# Side-chain swaps in a minibinder against a Geobacteraceae response receiver

Target, a response receiver from Geobacteraceae (possibly one domain of a larger protein): MTAENRKKILLVDDDKFFQKVMSDAFESAGFTVATAGDGQAGVEAYAQDRFDAVVLDLVMPRMGGVSASLEIARLSEDPDPVLILLTSMFQGAPHEHPIPEMGAKVHIPKSTPPLDIVIIVEQLLERKRRGSSAA

Starting minibinder, 79 residues: SLRELAEEAREFVREVMGYLRSSGEREALRRLERFFRNTDFEEIDGFEVSLSLRDLDVRFGMTFGEIPRFSLRIRRKPR

Computed backbone of the complex, before any changes:
Amino acid sequence: MTAENRKKILLVDDDKFFQKVMSDAFESAGFTVATAGDGQAGVEAYAQDRFDAVVLDLVMPRMGGVSASLEIARLSEDPDPVLILLTSMFQGAPHEHPIPEMGAKVHIPKSTPPLDIVIIVEQLLERKRRGSSAA
Amino acid sequence: SLRELAEEAREFVREVMGYLRSSGEREALRRLERFFRNTDFEEIDGFEVSLSLRDLDVRFGMTFGEIPRFSLRIRRKPR
């Protein structure tokens, strides 16, 4: 059982408008949010702080979301970090929505309304907490 | 379009190859380069690649059907 501290999100996206919209949505839901403007900056931010989840744009210049996710997984003290990839290419994939085993990385269409993205992240964090806290 | 999806798929694979190169994952890089050379992304319905890195098992892929999908699974190897 974890105290009700504010969960911390790292949001990695090179679109400043999207960063603002998503940061506002997460903050309104009680999260603390840090932002990074590209994948390398995201990896560096992750190395210097603790985050409960990382939300990354799939397509970014220089280091994309896949490469950043791989490096973050390598750096994480958590063997099963919550990483969510956003994609503008894949919309409404109706036949695959089971949240995979803990530690699985989830892709979400970037067109998803910001509050729905926040809800998905909350659900992933809650599932991870329940799966980790057997007492 | 299908051509645009194929180009995005090629770019994703190139990004992963770049990561493998810079991280010194030479065996995984050779496997992915072989996959890239041997794949006509405009002629397939999708792909899935499994890579065994020093510390990670990685599986990623895309499907190009009516609704294209991306999947990425990363699992830390046991010590």

The site comprised a target helix running from about Gly65 to Leu75, strand residues Leu85 and His107, and loops carrying Leu58, Met89 and Phe90. The binder covered it with helix 1, strands 2 and 3, and nearby loops. All structures and outcomes here were computed rather than measured, so read every effect on binding as a prediction. Each step altered the working design, meaning the best binder up to that point.

## 1. p.Glu15Asn/p.Val58Trp

The modelled interaction got weaker with p.Glu15Asn/p.Val58Trp. In binder helix 1, Glu15 had hydrogen-bonded to the backbone of target Gly64 and Ser67, while Val58 in strand 2 had rested against target Leu70. The variant could not be placed reliably. Asparagine lacks glutamate's charge and reach, and tryptophan needs much more room than valine, so either swap could have been responsible.

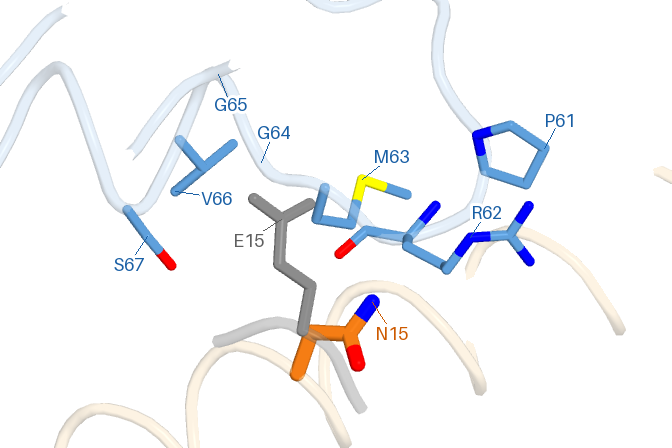
The p.Glu15Asn swap, with the old side chain in gray, the new one in orange, and target residues including Gly64 and Ser67 in blue. In every panel, a dashed line is a polar contact in that particular model; a bond that most other predictions lack is treated as absent in the text.

## 2. p.Arg76Val

The swap p.Arg76Val left predicted binding about the same and was not kept. Arg76, in binder strand 3, had hydrogen-bonded to the backbone of target Ala73 and Ser76, whereas valine simply leaned on Ala73. Either those bonds were worth little or the nonpolar contact made up for them.

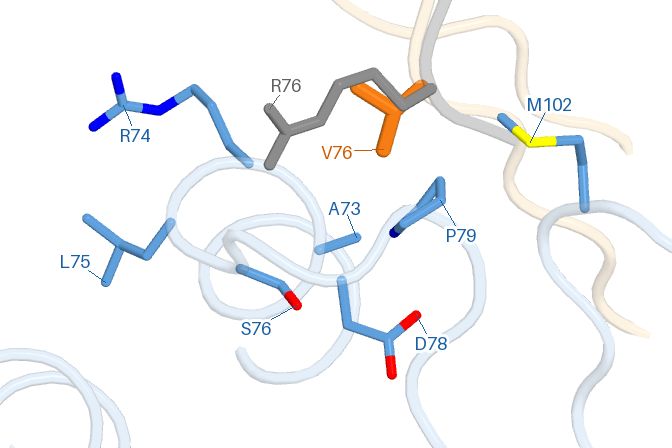
The p.Arg76Val swap beside target Ala73 and Ser76.

## 3. p.Glu15Leu/p.Arg76Tyr

Together, p.Glu15Leu/p.Arg76Tyr were expected to hurt binding badly. No dependable pose emerged. Leucine's side chain cannot accept the hydrogen bonds that binder Glu15 had received, and a rigid tyrosine ring may have fitted poorly near target Ala73. This step could not separate the two effects.

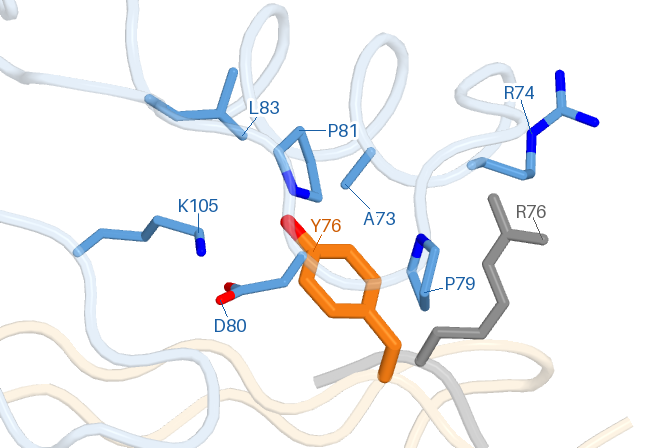
The p.Arg76Tyr swap with target Ala73, Arg74 and Pro79.

## 4. p.Glu15Gly/p.Arg75Ala

With p.Glu15Gly/p.Arg75Ala, the modelled interaction held roughly steady, and the working design stayed as it was. Glycine made a backbone hydrogen bond to target Ser67, and alanine in strand 3 gave up only a glancing contact with target Glu101. Elsewhere, polar links to target Arg74 disappeared, while binder Phe12 and Phe70 gained packing on target Val66 and Thr87, respectively. These shifts may have offset each other.

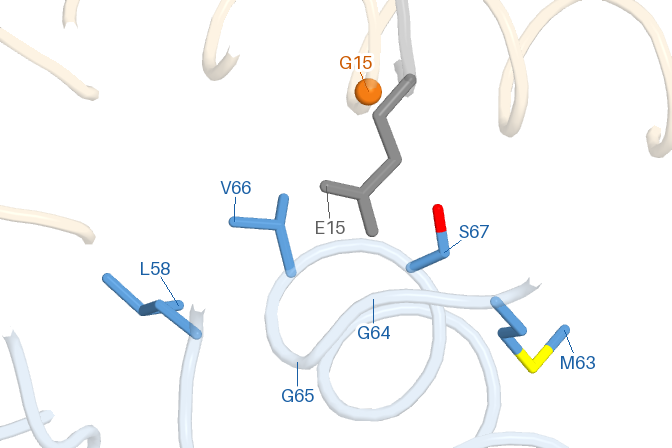
The p.Glu15Gly swap near target Gly64, Val66 and Ser67.

## 5. p.Glu15Leu/p.Met62Trp

The pair p.Glu15Leu/p.Met62Trp weakened the modelled interaction. Met62 in binder strand 2 had lain against target Met89 and Phe90, but the variant's placement was uncertain. Tryptophan may have suited that patch less well than flexible methionine, or leucine may have covered the polar groups facing binder position 15 without bonding to them.

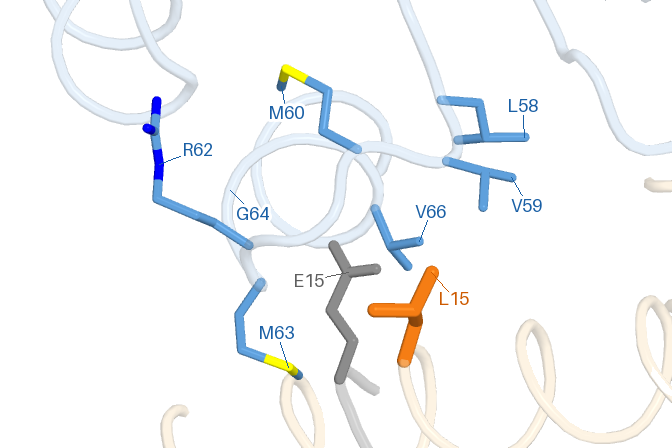
The p.Glu15Leu swap with target Met63, Gly64 and Val66.

## 6. p.Asp55Glu/p.Phe70Asn

Predicted binding became far weaker after p.Asp55Glu/p.Phe70Asn. Binder loop residue Asp55 had formed a salt bridge with target Arg74. Phe70, in strand 3, had nestled among target Leu58, Val66, Leu85, Phe90 and His107. Small, polar asparagine is a poor match for such a greasy pocket, although without a trustworthy pose or separate swaps this step alone could not establish the cause.

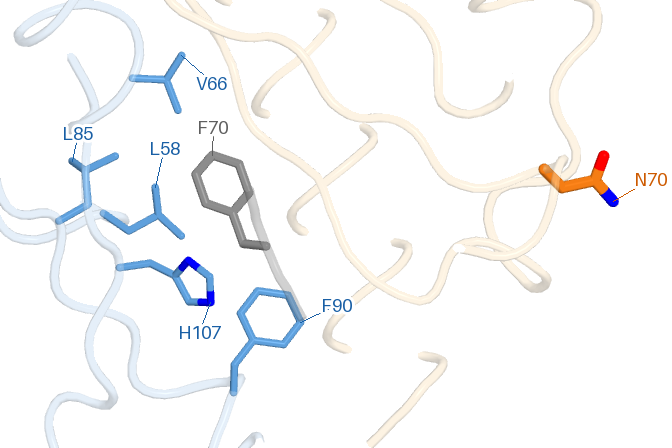
The p.Phe70Asn swap, overlaid on the earlier design's pose, among target Leu58, Val66, Leu85, Phe90 and His107.

## 7. p.Phe12Glu/p.Leu56Gly

A large loss in predicted binding followed p.Phe12Glu/p.Leu56Gly. Phe12 in binder helix 1 had touched target Leu58 and Met89, and Leu56 in strand 2 had covered target Leu70, Ala73 and Arg74. The new contacts could not be determined. Placing a charge against nonpolar surface and stripping a side chain from a strand were both plausible costs.

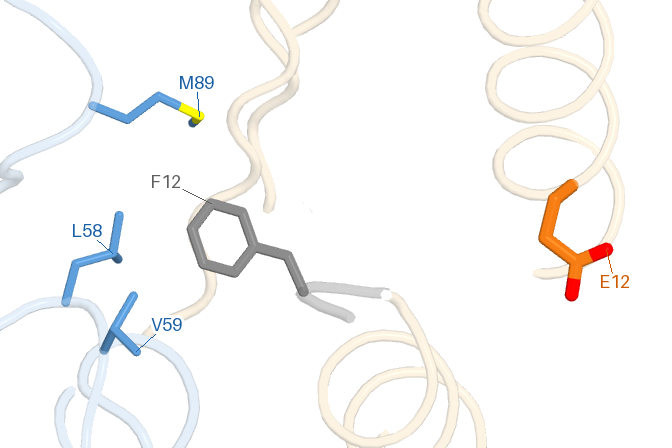
The p.Phe12Glu swap, superimposed on the earlier design's pose, near target Leu58, Val59 and Met89.

## 8. p.Arg76Trp

On its own, p.Arg76Trp made the modelled interaction much weaker. The variant had no convincing pose. Valine had given up the same hydrogen bonds to target Ala73 and Ser76 at little cost, so the bulky ring was the likelier problem. Tyrosine may have met a similar difficulty in step 3.

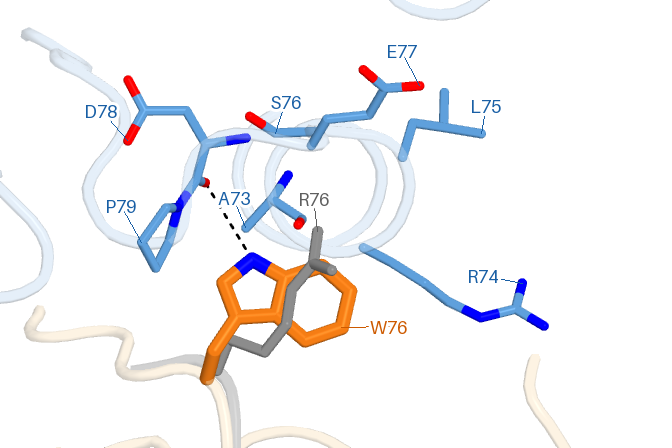
The p.Arg76Trp swap beside target Ala73, Ser76 and Asp78.

## 9. p.Arg69Val/p.Ile74Tyr

The strand 3 swaps p.Arg69Val/p.Ile74Tyr were expected to hurt severely. Binder Arg69 had paired with target Glu96, and binder Ile74 had fitted against target Ser69, Leu70 and Lys105. Valine cannot form a salt bridge, and tyrosine may have been too large for its slot, but the complex was too uncertain to tell which mattered.

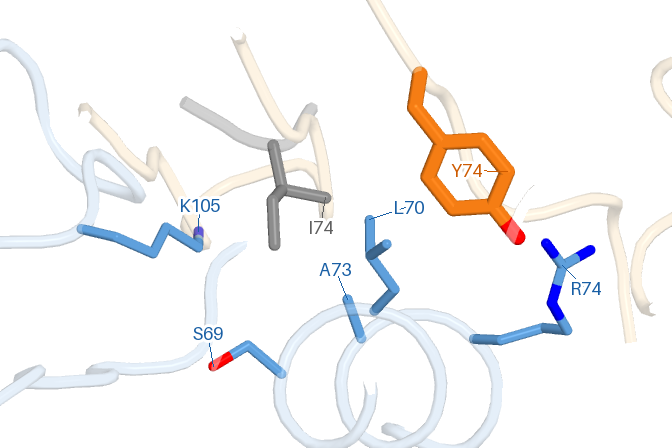
The p.Ile74Tyr swap, laid over the earlier design's pose, with target Ser69, Leu70 and Lys105.

## 10. p.Glu25Trp

Introducing p.Glu25Trp gave a weaker modelled interaction. Glu25, in a binder loop, had formed a salt bridge with target Arg74, and no reliable arrangement was found with tryptophan. That bridge had also vanished in step 4 without a net penalty, so the added bulk may have contributed here.

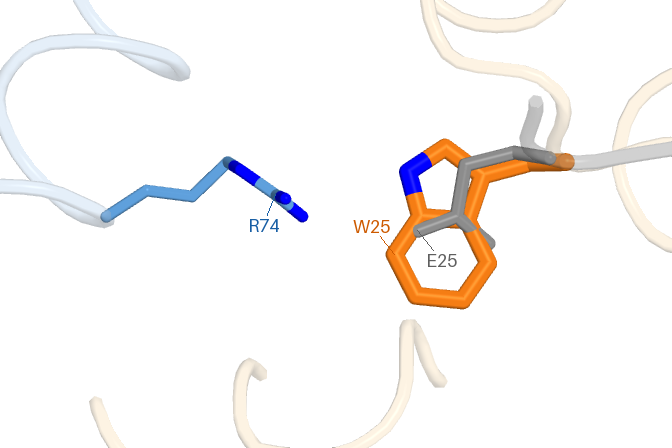
The p.Glu25Trp swap and target Arg74.

## 11. p.Asp55Glu

The modelled interaction got stronger with p.Asp55Glu, which entered the working design. Glutamate kept the salt bridge to target Arg74 and also packed against that residue, probably thanks to its extra methylene group. Binder Phe12 gained contact with target Val66 as well. This result pointed to p.Phe70Asn as the damaging swap in step 6.

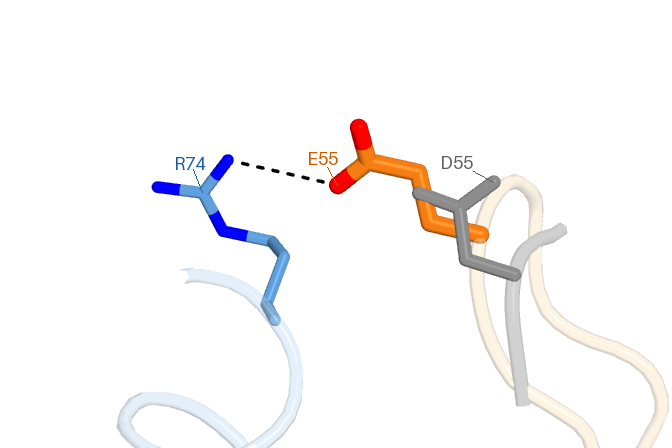
The p.Asp55Glu swap and target Arg74.

## 12. p.Ile67Asn

Predicted binding hardly moved with p.Ile67Asn, and the swap was set aside. This binder loop residue had only grazed target Ala93, and asparagine found no lasting partner, as might be expected at the rim of a site. Binder Phe70 lost its contact with target Val66 without evident cost.

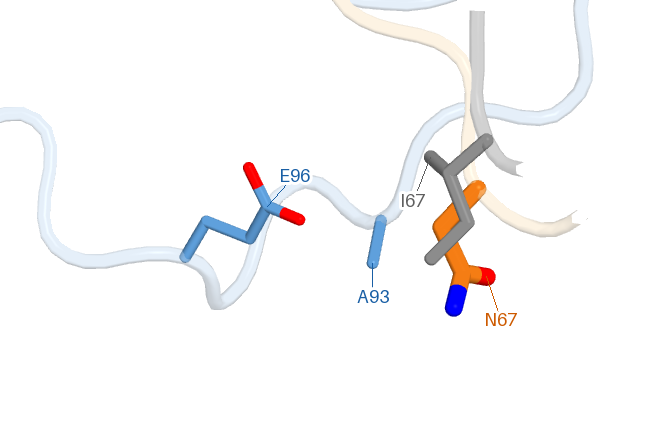
The p.Ile67Asn swap near target Ala93 and Glu96.

## 13. p.Phe12Ile/p.Ser23Arg

The helix 1 swaps p.Phe12Ile/p.Ser23Arg were expected to help greatly, and both were carried forward. Isoleucine sat against target Leu58, whereas phenylalanine had been touching target Val66. Binder Ser23 had lacked a steady partner, but arginine reached target Glu71 to form a salt bridge, despite coming near the positive charge of target Arg74. Binder Glu8 also picked up contact with target Val59. The gain could have come from a better nonpolar fit, the longer charged side chain, or both.

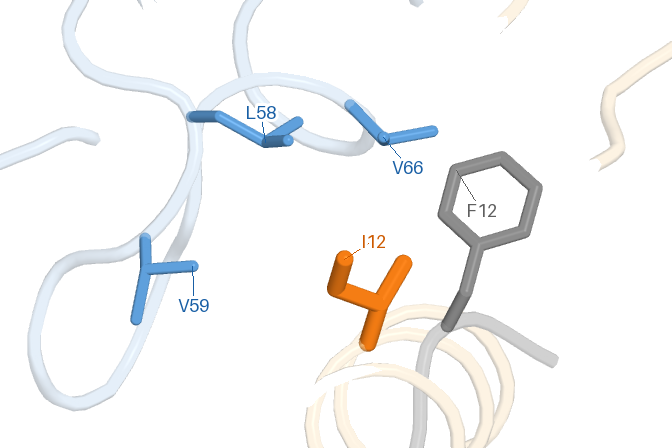
The p.Phe12Ile swap with target Leu58, Val59 and Val66.

## 14. p.Glu8Leu

The swap p.Glu8Leu made no clear difference to the modelled interaction and was not adopted. From helix 1, leucine still met target Met89 and Phe90 but no longer reached Val59. Binder strand 3 gained backbone hydrogen bonds to target Lys105 and Gly103, while binder Leu5 lost target Met89 and binder Leu72 lost its bond to target His107. The exchange appeared to be about even.

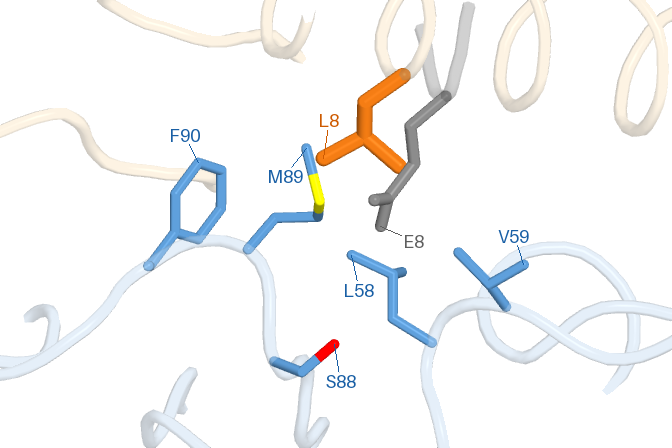
The p.Glu8Leu swap beside target Val59, Met89 and Phe90.

## 15. p.Glu15Asp/p.Ile67Asn

Combining p.Glu15Asp/p.Ile67Asn strengthened the modelled interaction, and both swaps joined the working design. Aspartate retained the hydrogen bonds to target Gly64 and Ser67 and also bonded to the backbone of Val66. A short carboxylate suits the start of a helix, where backbone NH groups lack partners. Binder Leu72 traded its bond to target His107 for backbone pairing with Lys105. Binder Asn67, like the isoleucine before it, only brushed target Gln91. Since that swap had been neutral in step 12, albeit in an earlier background, aspartate was the likelier source of the gain.

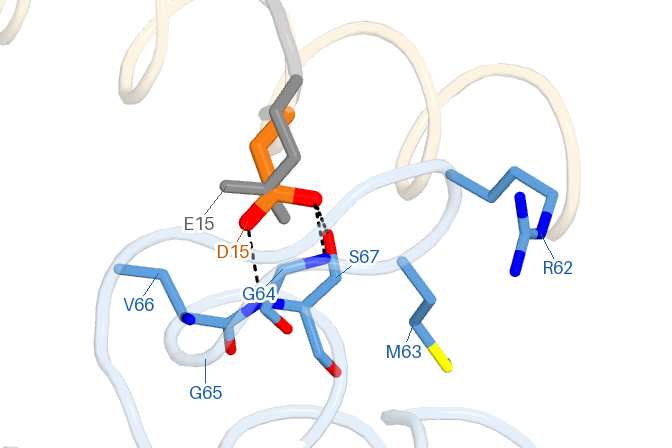
The p.Glu15Asp swap with target Gly64, Gly65, Val66 and Ser67.

## 16. p.Ile12Ala/p.Arg69Glu

The pair p.Ile12Ala/p.Arg69Glu was expected to hurt and was dropped. Alanine lost the contact that isoleucine had made with target Leu58. Binder Arg69 had by now been resting on target Gly92, whereas glutamate merely skimmed target Phe90. New contacts from binder Glu8 to target Leu58, Ser88 and Met89 apparently did not compensate, and neither swap could be singled out.

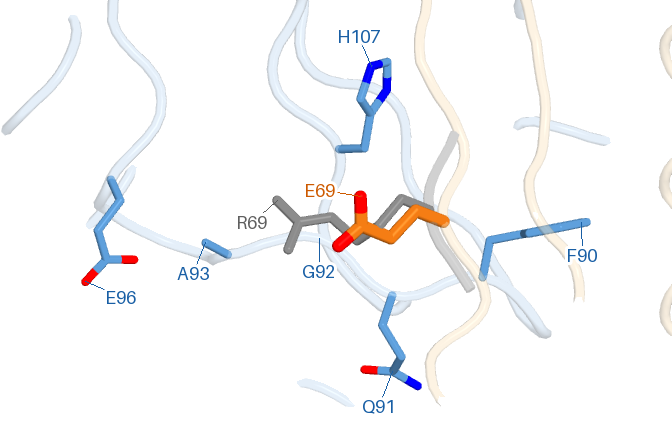
The p.Arg69Glu swap near target Phe90, Gly92 and Glu96.

## 17. p.Pro68Ile

After p.Pro68Ile, predicted binding was essentially unchanged, so proline stayed. In its binder loop, Pro68 had shared a backbone hydrogen bond with target Gln91, while isoleucine made only faint contact with target Met89 and Phe90. The contacts did not explain why losing the bond cost so little.

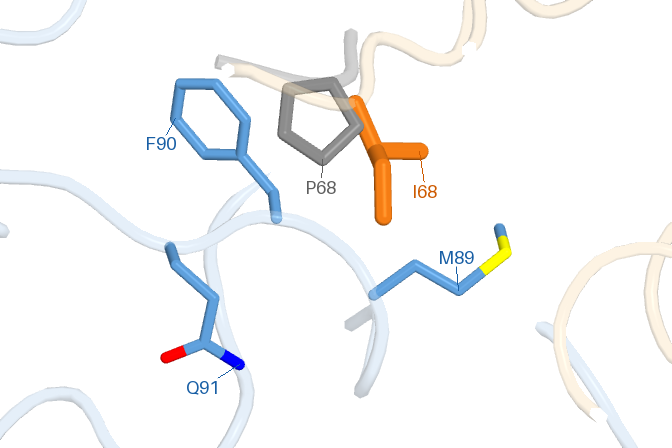
The p.Pro68Ile swap beside target Met89, Phe90 and Gln91.

## The resulting design

The best design overall came from step 15 and carried p.Phe12Ile/p.Glu15Asp/p.Ser23Arg/p.Asp55Glu/p.Ile67Asn. Its modelled interaction was far stronger than that of the starting binder, and its interface was predicted with confidence.

Final sequence: SLRELAEEAREIVRDVMGYLRSRGEREALRRLERFFRNTDFEEIDGFEVSLSLRELDVRFGMTFGENPRFSLRIRRKPR

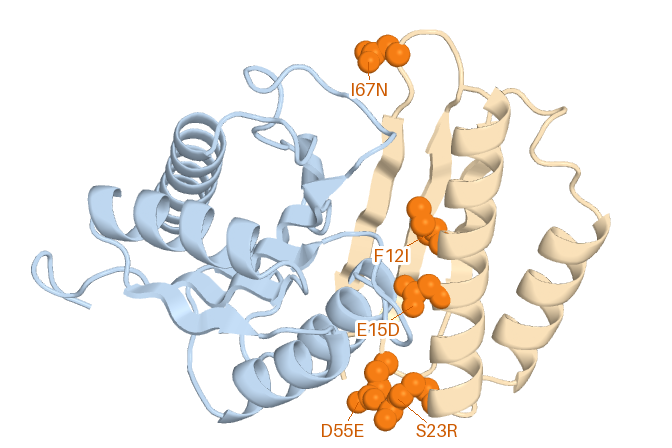
The whole final complex, with the target in pale blue, the binder in pale orange, and side chains that differ from the start as orange spheres.

## What this target wants from a binder

The predictions favored a nonpolar core. Binder Phe70 filled the pocket lined by target Leu58, Val66, Leu85, Phe90 and His107, with binder Leu72 alongside. Binder Tyr19, Leu56, Val58 and Ile74 surrounded target Leu70, and strand 3 paired with the target backbone at Gly103 and Lys105. At binder position 12, isoleucine did best, though its gain was shared with Arg23.

Around that core, the predictions favored acidic side chains of suitable length: aspartate at binder position 15 to cap the target helix, and glutamate at 55 to lie along target Arg74. Binder Arg23 also lay against that arginine in the final model, where its salt bridge to target Glu71 was no longer seen. Binder positions 8, 67 and 68 tolerated the single swaps tried, and 76 accepted valine.

The predictions argued against tryptophan at binder positions 25 and 76 and, by inference, a small polar residue at 70. Larger aromatics at 58, 62 or 74, leucine or asparagine at 15, loss of nonpolar bulk at 12 or 56, and replacement of Arg69 also call for caution, although each was tested only alongside another swap.